# Mutations in a minibinder against a GAF domain-containing protein

The target was a GAF domain-containing protein from the FCB group.

Target sequence: MAEKPMYREMMTDLERTVSEGGTAEEVLKAVCDYLCREHPECDWAGYYLVDPSAEGELFLGPYAGAPTEHDRIRFGEGVCGQAASGLKTFLVDDVAEEDNYLSCSPEVRSEIVVPVFHEGVLAGEIDLDSHHISGFGPEDGEFLEWLAGLTAEFADRARKGEGGS

Starting binder: MTLEEAIELAKEMAEEAEGFEMYIRDYPTSVMLIFKRISEDDPDYVERISFYVKKDGDDYTGTFYPYSYFRRR

Folding the sequences together gives this model.
Amino acid sequence: MAEKPMYREMMTDLERTVSEGGTAEEVLKAVCDYLCREHPECDWAGYYLVDPSAEGELFLGPYAGAPTEHDRIRFGEGVCGQAASGLKTFLVDDVAEEDNYLSCSPEVRSEIVVPVFHEGVLAGEIDLDSHHISGFGPEDGEFLEWLAGLTAEFADRARKGEGGS
Amino acid sequence: MTLEEAIELAKEMAEEAEGFEMYIRDYPTSVMLIFKRISEDDPDYVERISFYVKKDGDDYTGTFYPYSYFRRR
């Protein structure tokens, strides 16, 4: 899975992207831009971050793709909210079959959400959308869980603000 | 810690490791420890628990945190 040439190339490039630095928000934005550019099924990529001052809420962090109206998501709401409350990866093959789905765009057909943990605490989530049914599979889950680990510190810093030290 | 110690810690943290197959993915700056099994309730689902372990020189250090995976509803 992660040994396939495509994932290996993306992992190498993403490690370089993170090591080149910038603010936490700039790093996460660059990651999202990369995913939308290089992952053939990724039409939208973003980080939803746990609000440190409002437990049970996520807010939209850096992203790439079409704008969304969902600036804030409560735990339990939609796929992202369920991933946050359940603390697990959700792979949705067809959003039309989900009862608890927050529609961001009529063009979105499938979604994968991976939690981001930093030092044992949920910092946020990586959310990828595809315009294709079954755009993501278990191999994307492994890849994104790796990416969540790689970017966890930046997600935690971003949710706490740039001036936080 | 050594890789063997990291594996044992991951097994302890993944209390549902019984019946799981373990896979090790060795990457330049990290190791992923992955546990998979076919769901006993539905053979179309795979259960998965993952651990991200950061490399620190020749040792393995970092935070172990499980991920859960549901492949299909």
């Amino acid at each position: 899975m992660a040994e396939k040439p495509m994932y290996r190339e993306m992992m190498t490039d993403l490690e370089r992207t993170v090591s080149e630095g910038g603010t936490a928000e700039e790093v996460l934005k660059a990651v999202c831009d990369y995913l939308c550019r290089e992952h053939p099924e990724c039409d939208w990529a973003g980080y939803y971050l746990v609000d440190p001052s409002a437990e049970g809420e996520l807010f939209l962090g850096p992203y790439a793709g079409a704008p969304t109206e969902h600036d804030r998501i409560r735990f339990g709401e939609g796929v992202c909210g369920q991933a946050a409350s359940g603390l697990k990866t959700f792979l949705v093959d067809d959003v039309a079959e989900e009862d608890n789905y927050l529609s961001c765009s009529p063009e979105v057909r499938s979604e994968i959400v991976v939690p981001v943990f930093h030092e044992g605490v949920l910092a946020g989530e990586i959310d990828l959308d595809s315009h294709h049914i079954s755009g993501f599979g278990p191999e994307d889950g492994e890849f994104l869980e790796w990416l969540a680990g790689l970017t966890a510190e930046f997600a935690d810093r971003a949710r706490k603000g740039e001036g936080g030290s | 810690m050594t890789l063997e110690e990291a594996i044992e810690l991951a097994k302890e943290m993944a209390e549902e490791a019984e019946g799981f197959e373990m896979y090790i993915r060795d990457y330049p700056t990290s190791v992923m420890l992955i546990f998979k099994r076919i769901s006993e309730d539905d053979p179309d689902y795979v259960e998965r628990i993952s651990f991200y372990v950061k490399k620190d020189g020749d040792d393995y250090t970092g935070t172990f945190y499980p991920y859960s995976y549901f492949r299909r509803r």

All structures and binding effects described here came from computation rather than measurement.

## The binder's fourth strand and central sheet

Changing T to Q at position 63 was predicted to be neutral for binding. Binder T63 had rested against target E119, whereas glutamine only grazed H118, and binder Y65 lost its hydrogen bond to the target's F117 backbone. The starting design remained the parent.

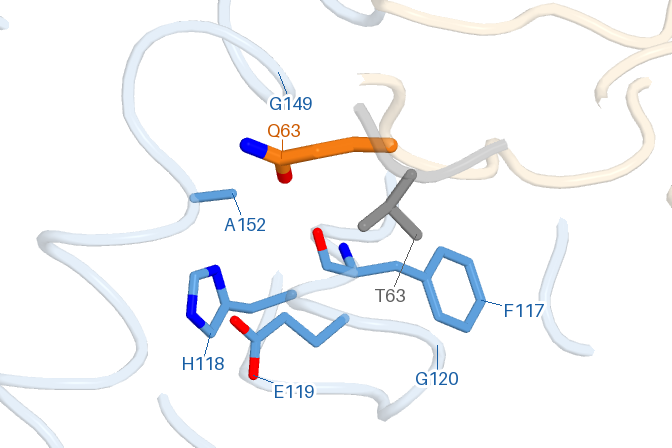
T to Q at position 63 near target H118 and E119, with the old side chain gray, the new one orange and target residues blue. Here and below, any dashes link polar atoms that lie close in one sampled model; the description keeps to bonds found in a majority of the models.

For the mutant combining T to D at position 29, Y to L at 52 and Y to S at 69, predicted affinity declined sharply. No reliable complex emerged. In the parent, T29 had hydrogen-bonded to target E15, Y52 had covered W146, G149 and L150, and Y69 had met T89 and L91. Charge repulsion at E15 and lost aromatic surface were both plausible causes.

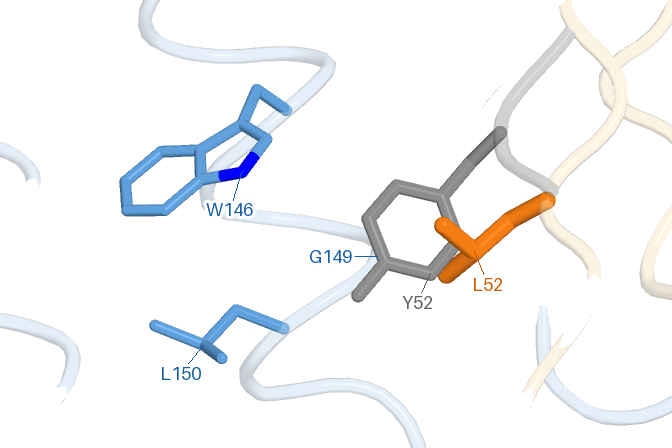
Y to L at position 52, with target W146, G149 and L150.

Introduced into the binder, Y to P at position 67 improved the modelled affinity. Tyrosine had lain against target V114, P115 and E145; proline made no lasting contact, but binder F70 now reached T89 and L91. Proline restricts the backbone and may have repositioned the strand's end. This mutant became the parent.

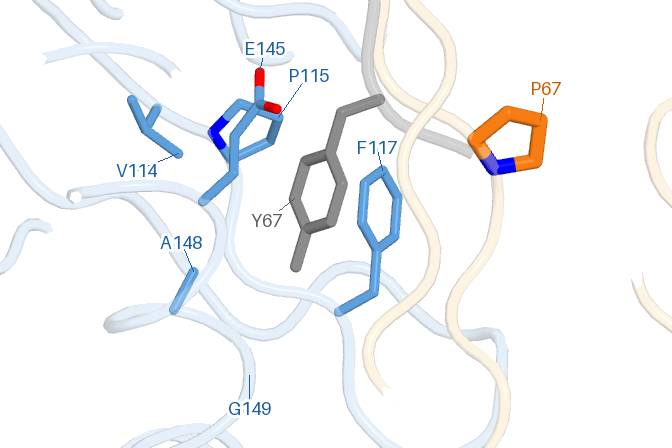
Y to P at position 67, with target V114, P115 and E145.

Changing S to N at position 50 together with Y to W at 69 was predicted to hurt binding severely. The binder could not be placed reliably. S50 had hydrogen-bonded to target E145 and Y69 had touched K88; either larger replacement might have crowded its site.

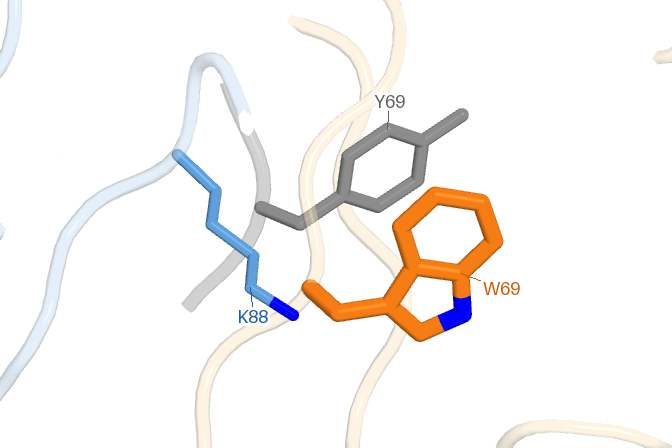
Y to W at position 69, with target K88.

## Target E142 and its surroundings

For the mutant with I to F at position 34, computed affinity declined. Both side chains contacted target E142, whose salt bridge passed from binder R25 to K36. The ring apparently disturbed its neighbours without adding useful contact, and the parent was retained.

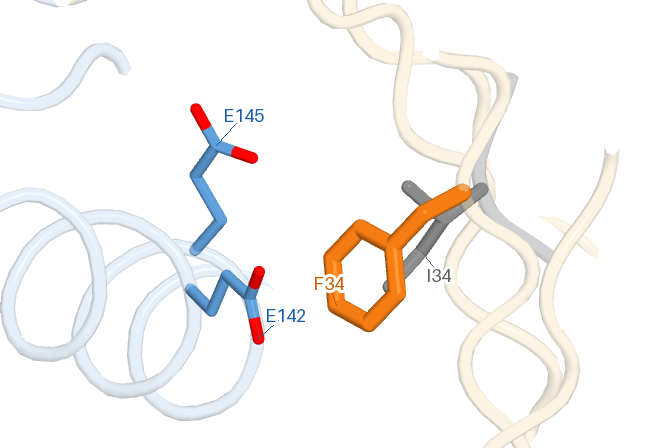
I to F at position 34, with target E142 and E145.

Introduced together, I to F at position 34 and P to I at 66 improved the predicted affinity. The binder shifted, and where P66 had touched target F117, isoleucine also reached P115 and E145. F34 stayed against target E142, which gained a hydrogen bond from binder Y23 and a salt bridge from R48. Since F34 alone had been unfavorable, I66 made the difference, probably by filling a largely nonpolar patch. Both mutations were carried forward.

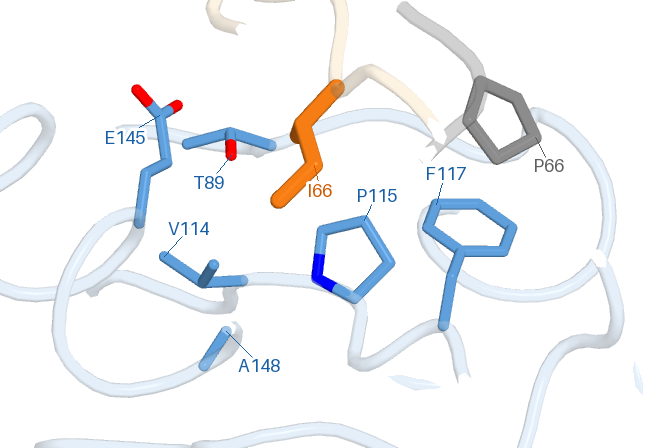
P to I at position 66 near target P115, F117 and E145, with the old binder laid onto the new pose.

Changing F to T at position 34 greatly weakened predicted binding. Threonine scarcely reached target E142, and the bonds to that glutamate from binder Y23 and R48 disappeared. The short side chain seemed unable to support this cluster.

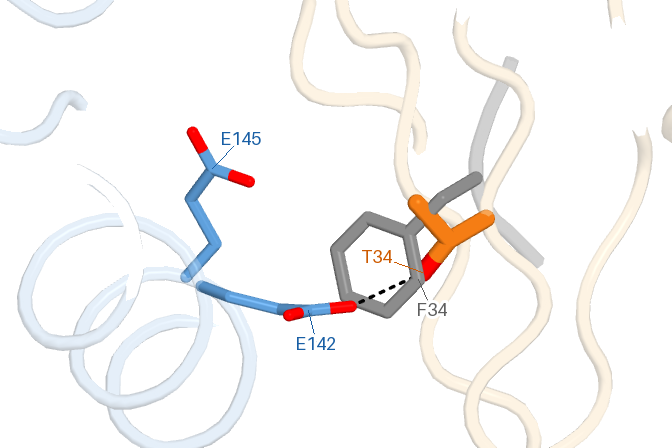
F to T at position 34, with target E142 and E145.

For the mutant with F to Y at position 70, modelled affinity improved, and it became the parent. Both rings lay against target P138, so the contacts did not explain the gain. The added hydroxyl may have suited a partly exposed site.

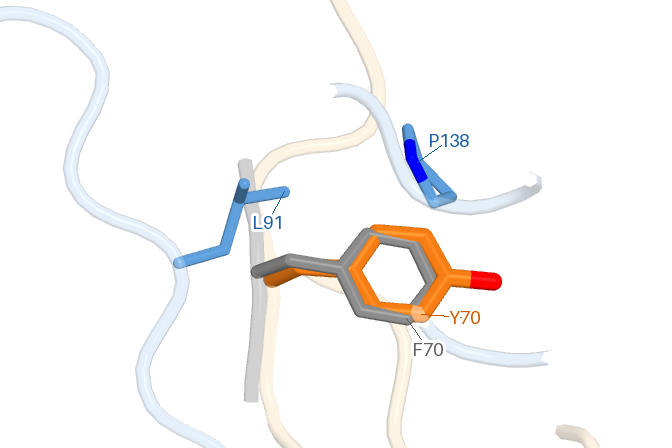
F to Y at position 70, with target L91 and P138.

## The target's strands and adjoining loops

Introduced into the binder, S to E at position 68 severely compromised the predicted affinity. Serine had sat against target T89; glutamate touched K88 and formed a backbone hydrogen bond with T89. However, the binder shifted, R48 lost its bonds to target P138 and E142, and F64 left target F117. These losses presumably outweighed the local gain.

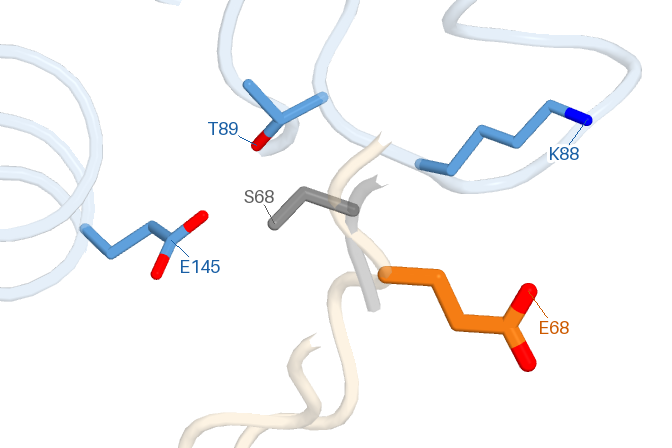
S to E at position 68, with target K88, T89 and E145.

Changing T to Q at position 63 along with Y to L at 65 was predicted to hurt binding. Neither residue at 63 held a stable contact, and both at 65 merely brushed target F117. The contacts left the decline unexplained.

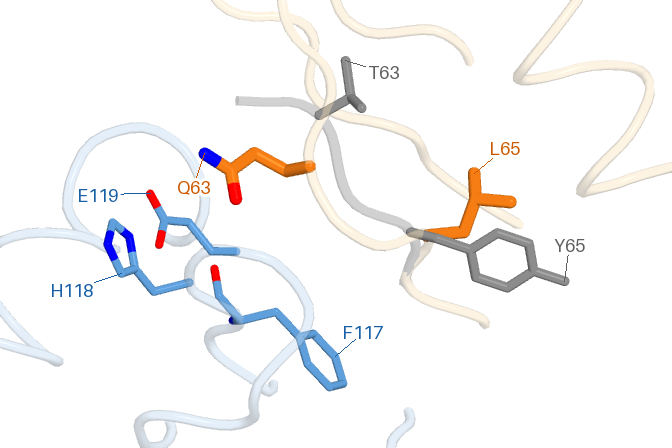
T to Q at position 63 and Y to L at 65, with target F117, H118 and E119.

## The target's helical face and the rim of the interface

For the mutant combining Y to H at position 27, T to S at 29 and R to F at 48, computed affinity fell steeply. H27 preserved contact with target M11 and W146, and S29 kept the hydrogen bond to E15. F48 still touched E142 but could not replace arginine's salt bridges to E142 and E145 or its hydrogen bond to the P138 backbone, and the binder shifted. Losing arginine was the likeliest cause, although that mutation was not tested alone.

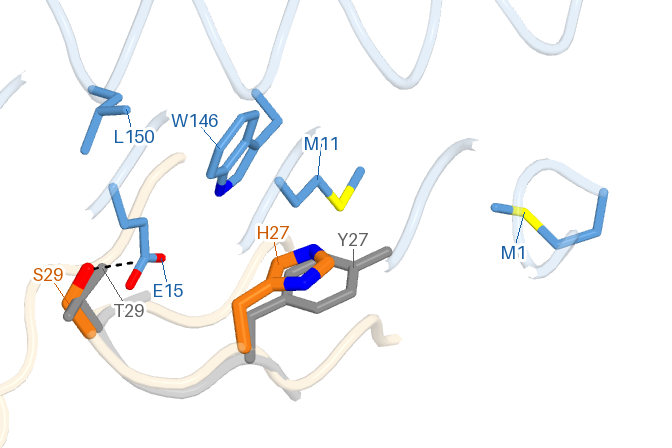
Y to H at position 27 and T to S at 29, with target M11, E15 and W146.

Introduced alone, S to R at position 50 greatly reduced the predicted affinity. Serine had nestled against target E145 and hydrogen-bonded to it, while the mutant had no dependable pose. Despite its complementary charge, arginine was probably too large for this central site.

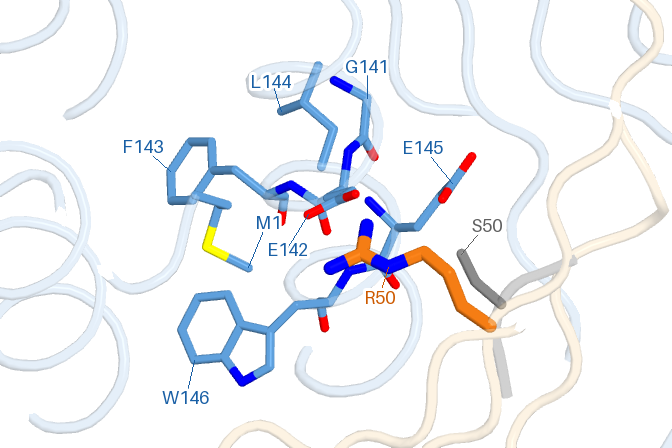
S to R at position 50 near target E142, E145 and W146, with the mutant laid onto the earlier design's pose.

Changing T to L at position 29, T to Q at 63 and F to G at 64 was predicted to help binding. L29 gave up threonine's hydrogen bond but stayed against target E15, now joined by binder P28. Position 63, previously unengaged, hydrogen-bonded to the backbones of target E119 and G120. Glycine largely surrendered F64's contacts with target F117, A148 and G149. Because Q63 had brought no gain earlier, removing the neighbouring ring may have let the strand approach this loop, though no single mutation could be credited. This mutant became the parent.

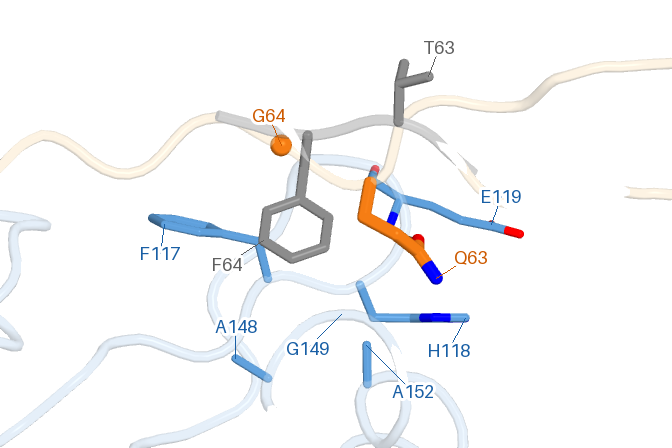
T to Q at position 63 and F to G at 64, with target F117, E119, A148 and G149.

For the mutant with R to T at position 25 and F to K at 34, modelled affinity held steady. The salt bridge from R25 to target E3 vanished, while K34 kept the contact with E142 and, like binder K36, formed a salt bridge to it. Binder Y23 and S30 lost their hydrogen bonds to target E142 and W146, respectively. Gains and losses apparently balanced, and the parent was kept.

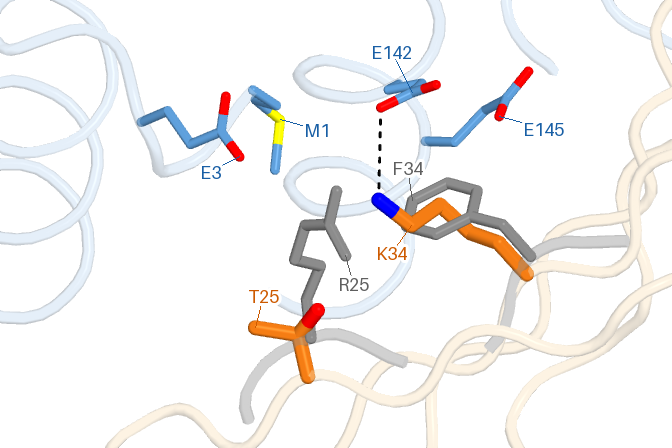
R to T at position 25 and F to K at 34, with target E3 and E142.

Introduced together, P to R at position 28 and S to R at 50 sharply lowered the predicted affinity. P28 had touched target E15 and S50 had bonded to E145, but the mutant yielded no credible complex. R50 alone had behaved similarly, so little could be inferred about R28.

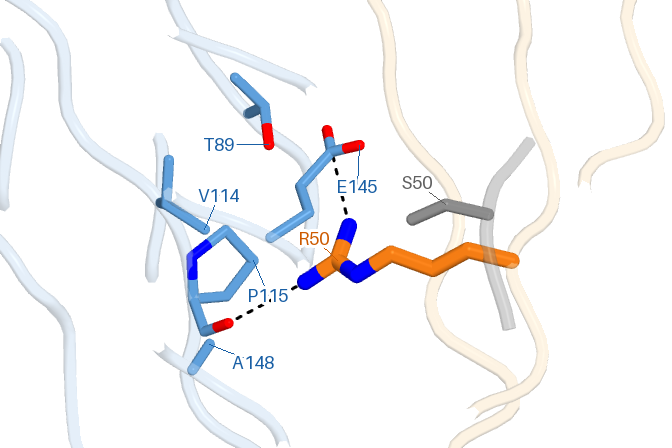
S to R at position 50, with target V114, P115 and E145.

Changing M to N at position 32 was predicted to hurt binding badly. Methionine had lain across target E145 and W146, and without it the pose became uncertain. Shorter, polar asparagine was presumably a poor partner for the tryptophan ring.

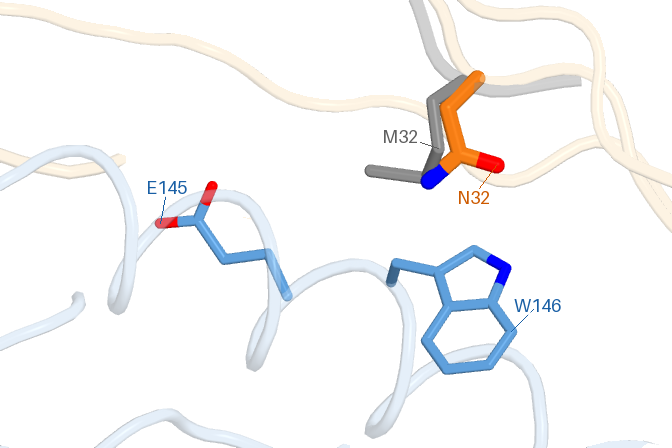
M to N at position 32, with target E145 and W146.

For the mutant with P to G at position 67 and S to A at 68, computed affinity dropped markedly. In this parent, P67 touched target K88 and shared a backbone hydrogen bond with T89, against which S68 rested. Both replacements made only glancing contact, and binder R48 lost its bond to the target's P138 backbone. Glycine's flexibility may have loosened the strand, but the two effects were not separated.

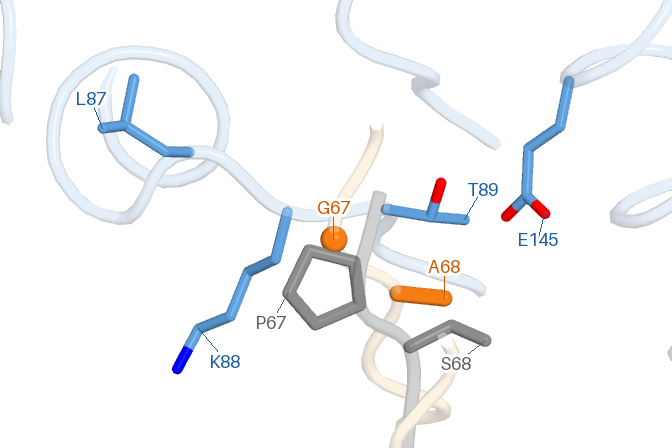
P to G at position 67 and S to A at 68, with target K88 and T89.

## What the predictions favored

The best design carried L29, F34, Q63, G64, I66, P67 and Y70. Its predicted binding was far better than the starting binder's, and its interface was modelled with confidence.

Best design: MTLEEAIELAKEMAEEAEGFEMYIRDYPLSVMLFFKRISEDDPDYVERISFYVKKDGDDYTGQGYIPSYYRRR

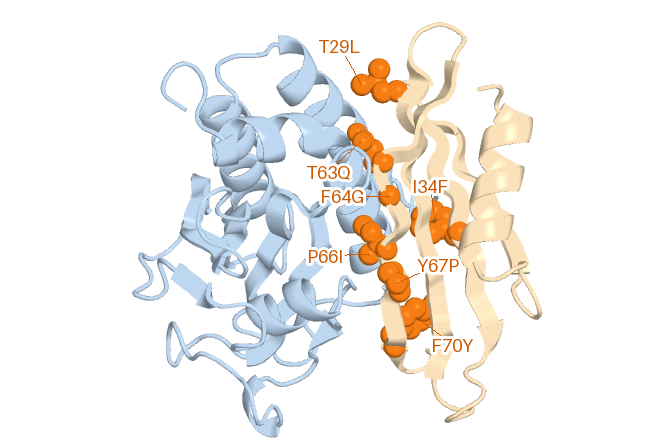
The whole final complex, with the target pale blue, the binder pale orange and side chains that differ from the start as orange spheres.

The predictions favored covering target W146 with large nonpolar or aromatic side chains: binder M32, supported by Y27 and Y52. Target E142 and E145 were best served by positively charged R48, a small hydrogen-bonding residue at 50 and a side chain at 34 long enough to reach E142, such as phenylalanine alongside I66.

Along the binder's fourth strand, the models preferred hydrophobic I66 against target P115 and F117, rigid P67 and small S68 beside T89, and Y70 against P138. Q63 at the target's E119–G120 loop was favored only in company with G64 and L29.

The substitutions to avoid, on these predictions, were arginine at 50, short polar residues at 32 or 34, glutamate at 68 and, less certainly, replacements of R48 or P67. An opposite charge appeared unable to compensate for a side chain that did not fit.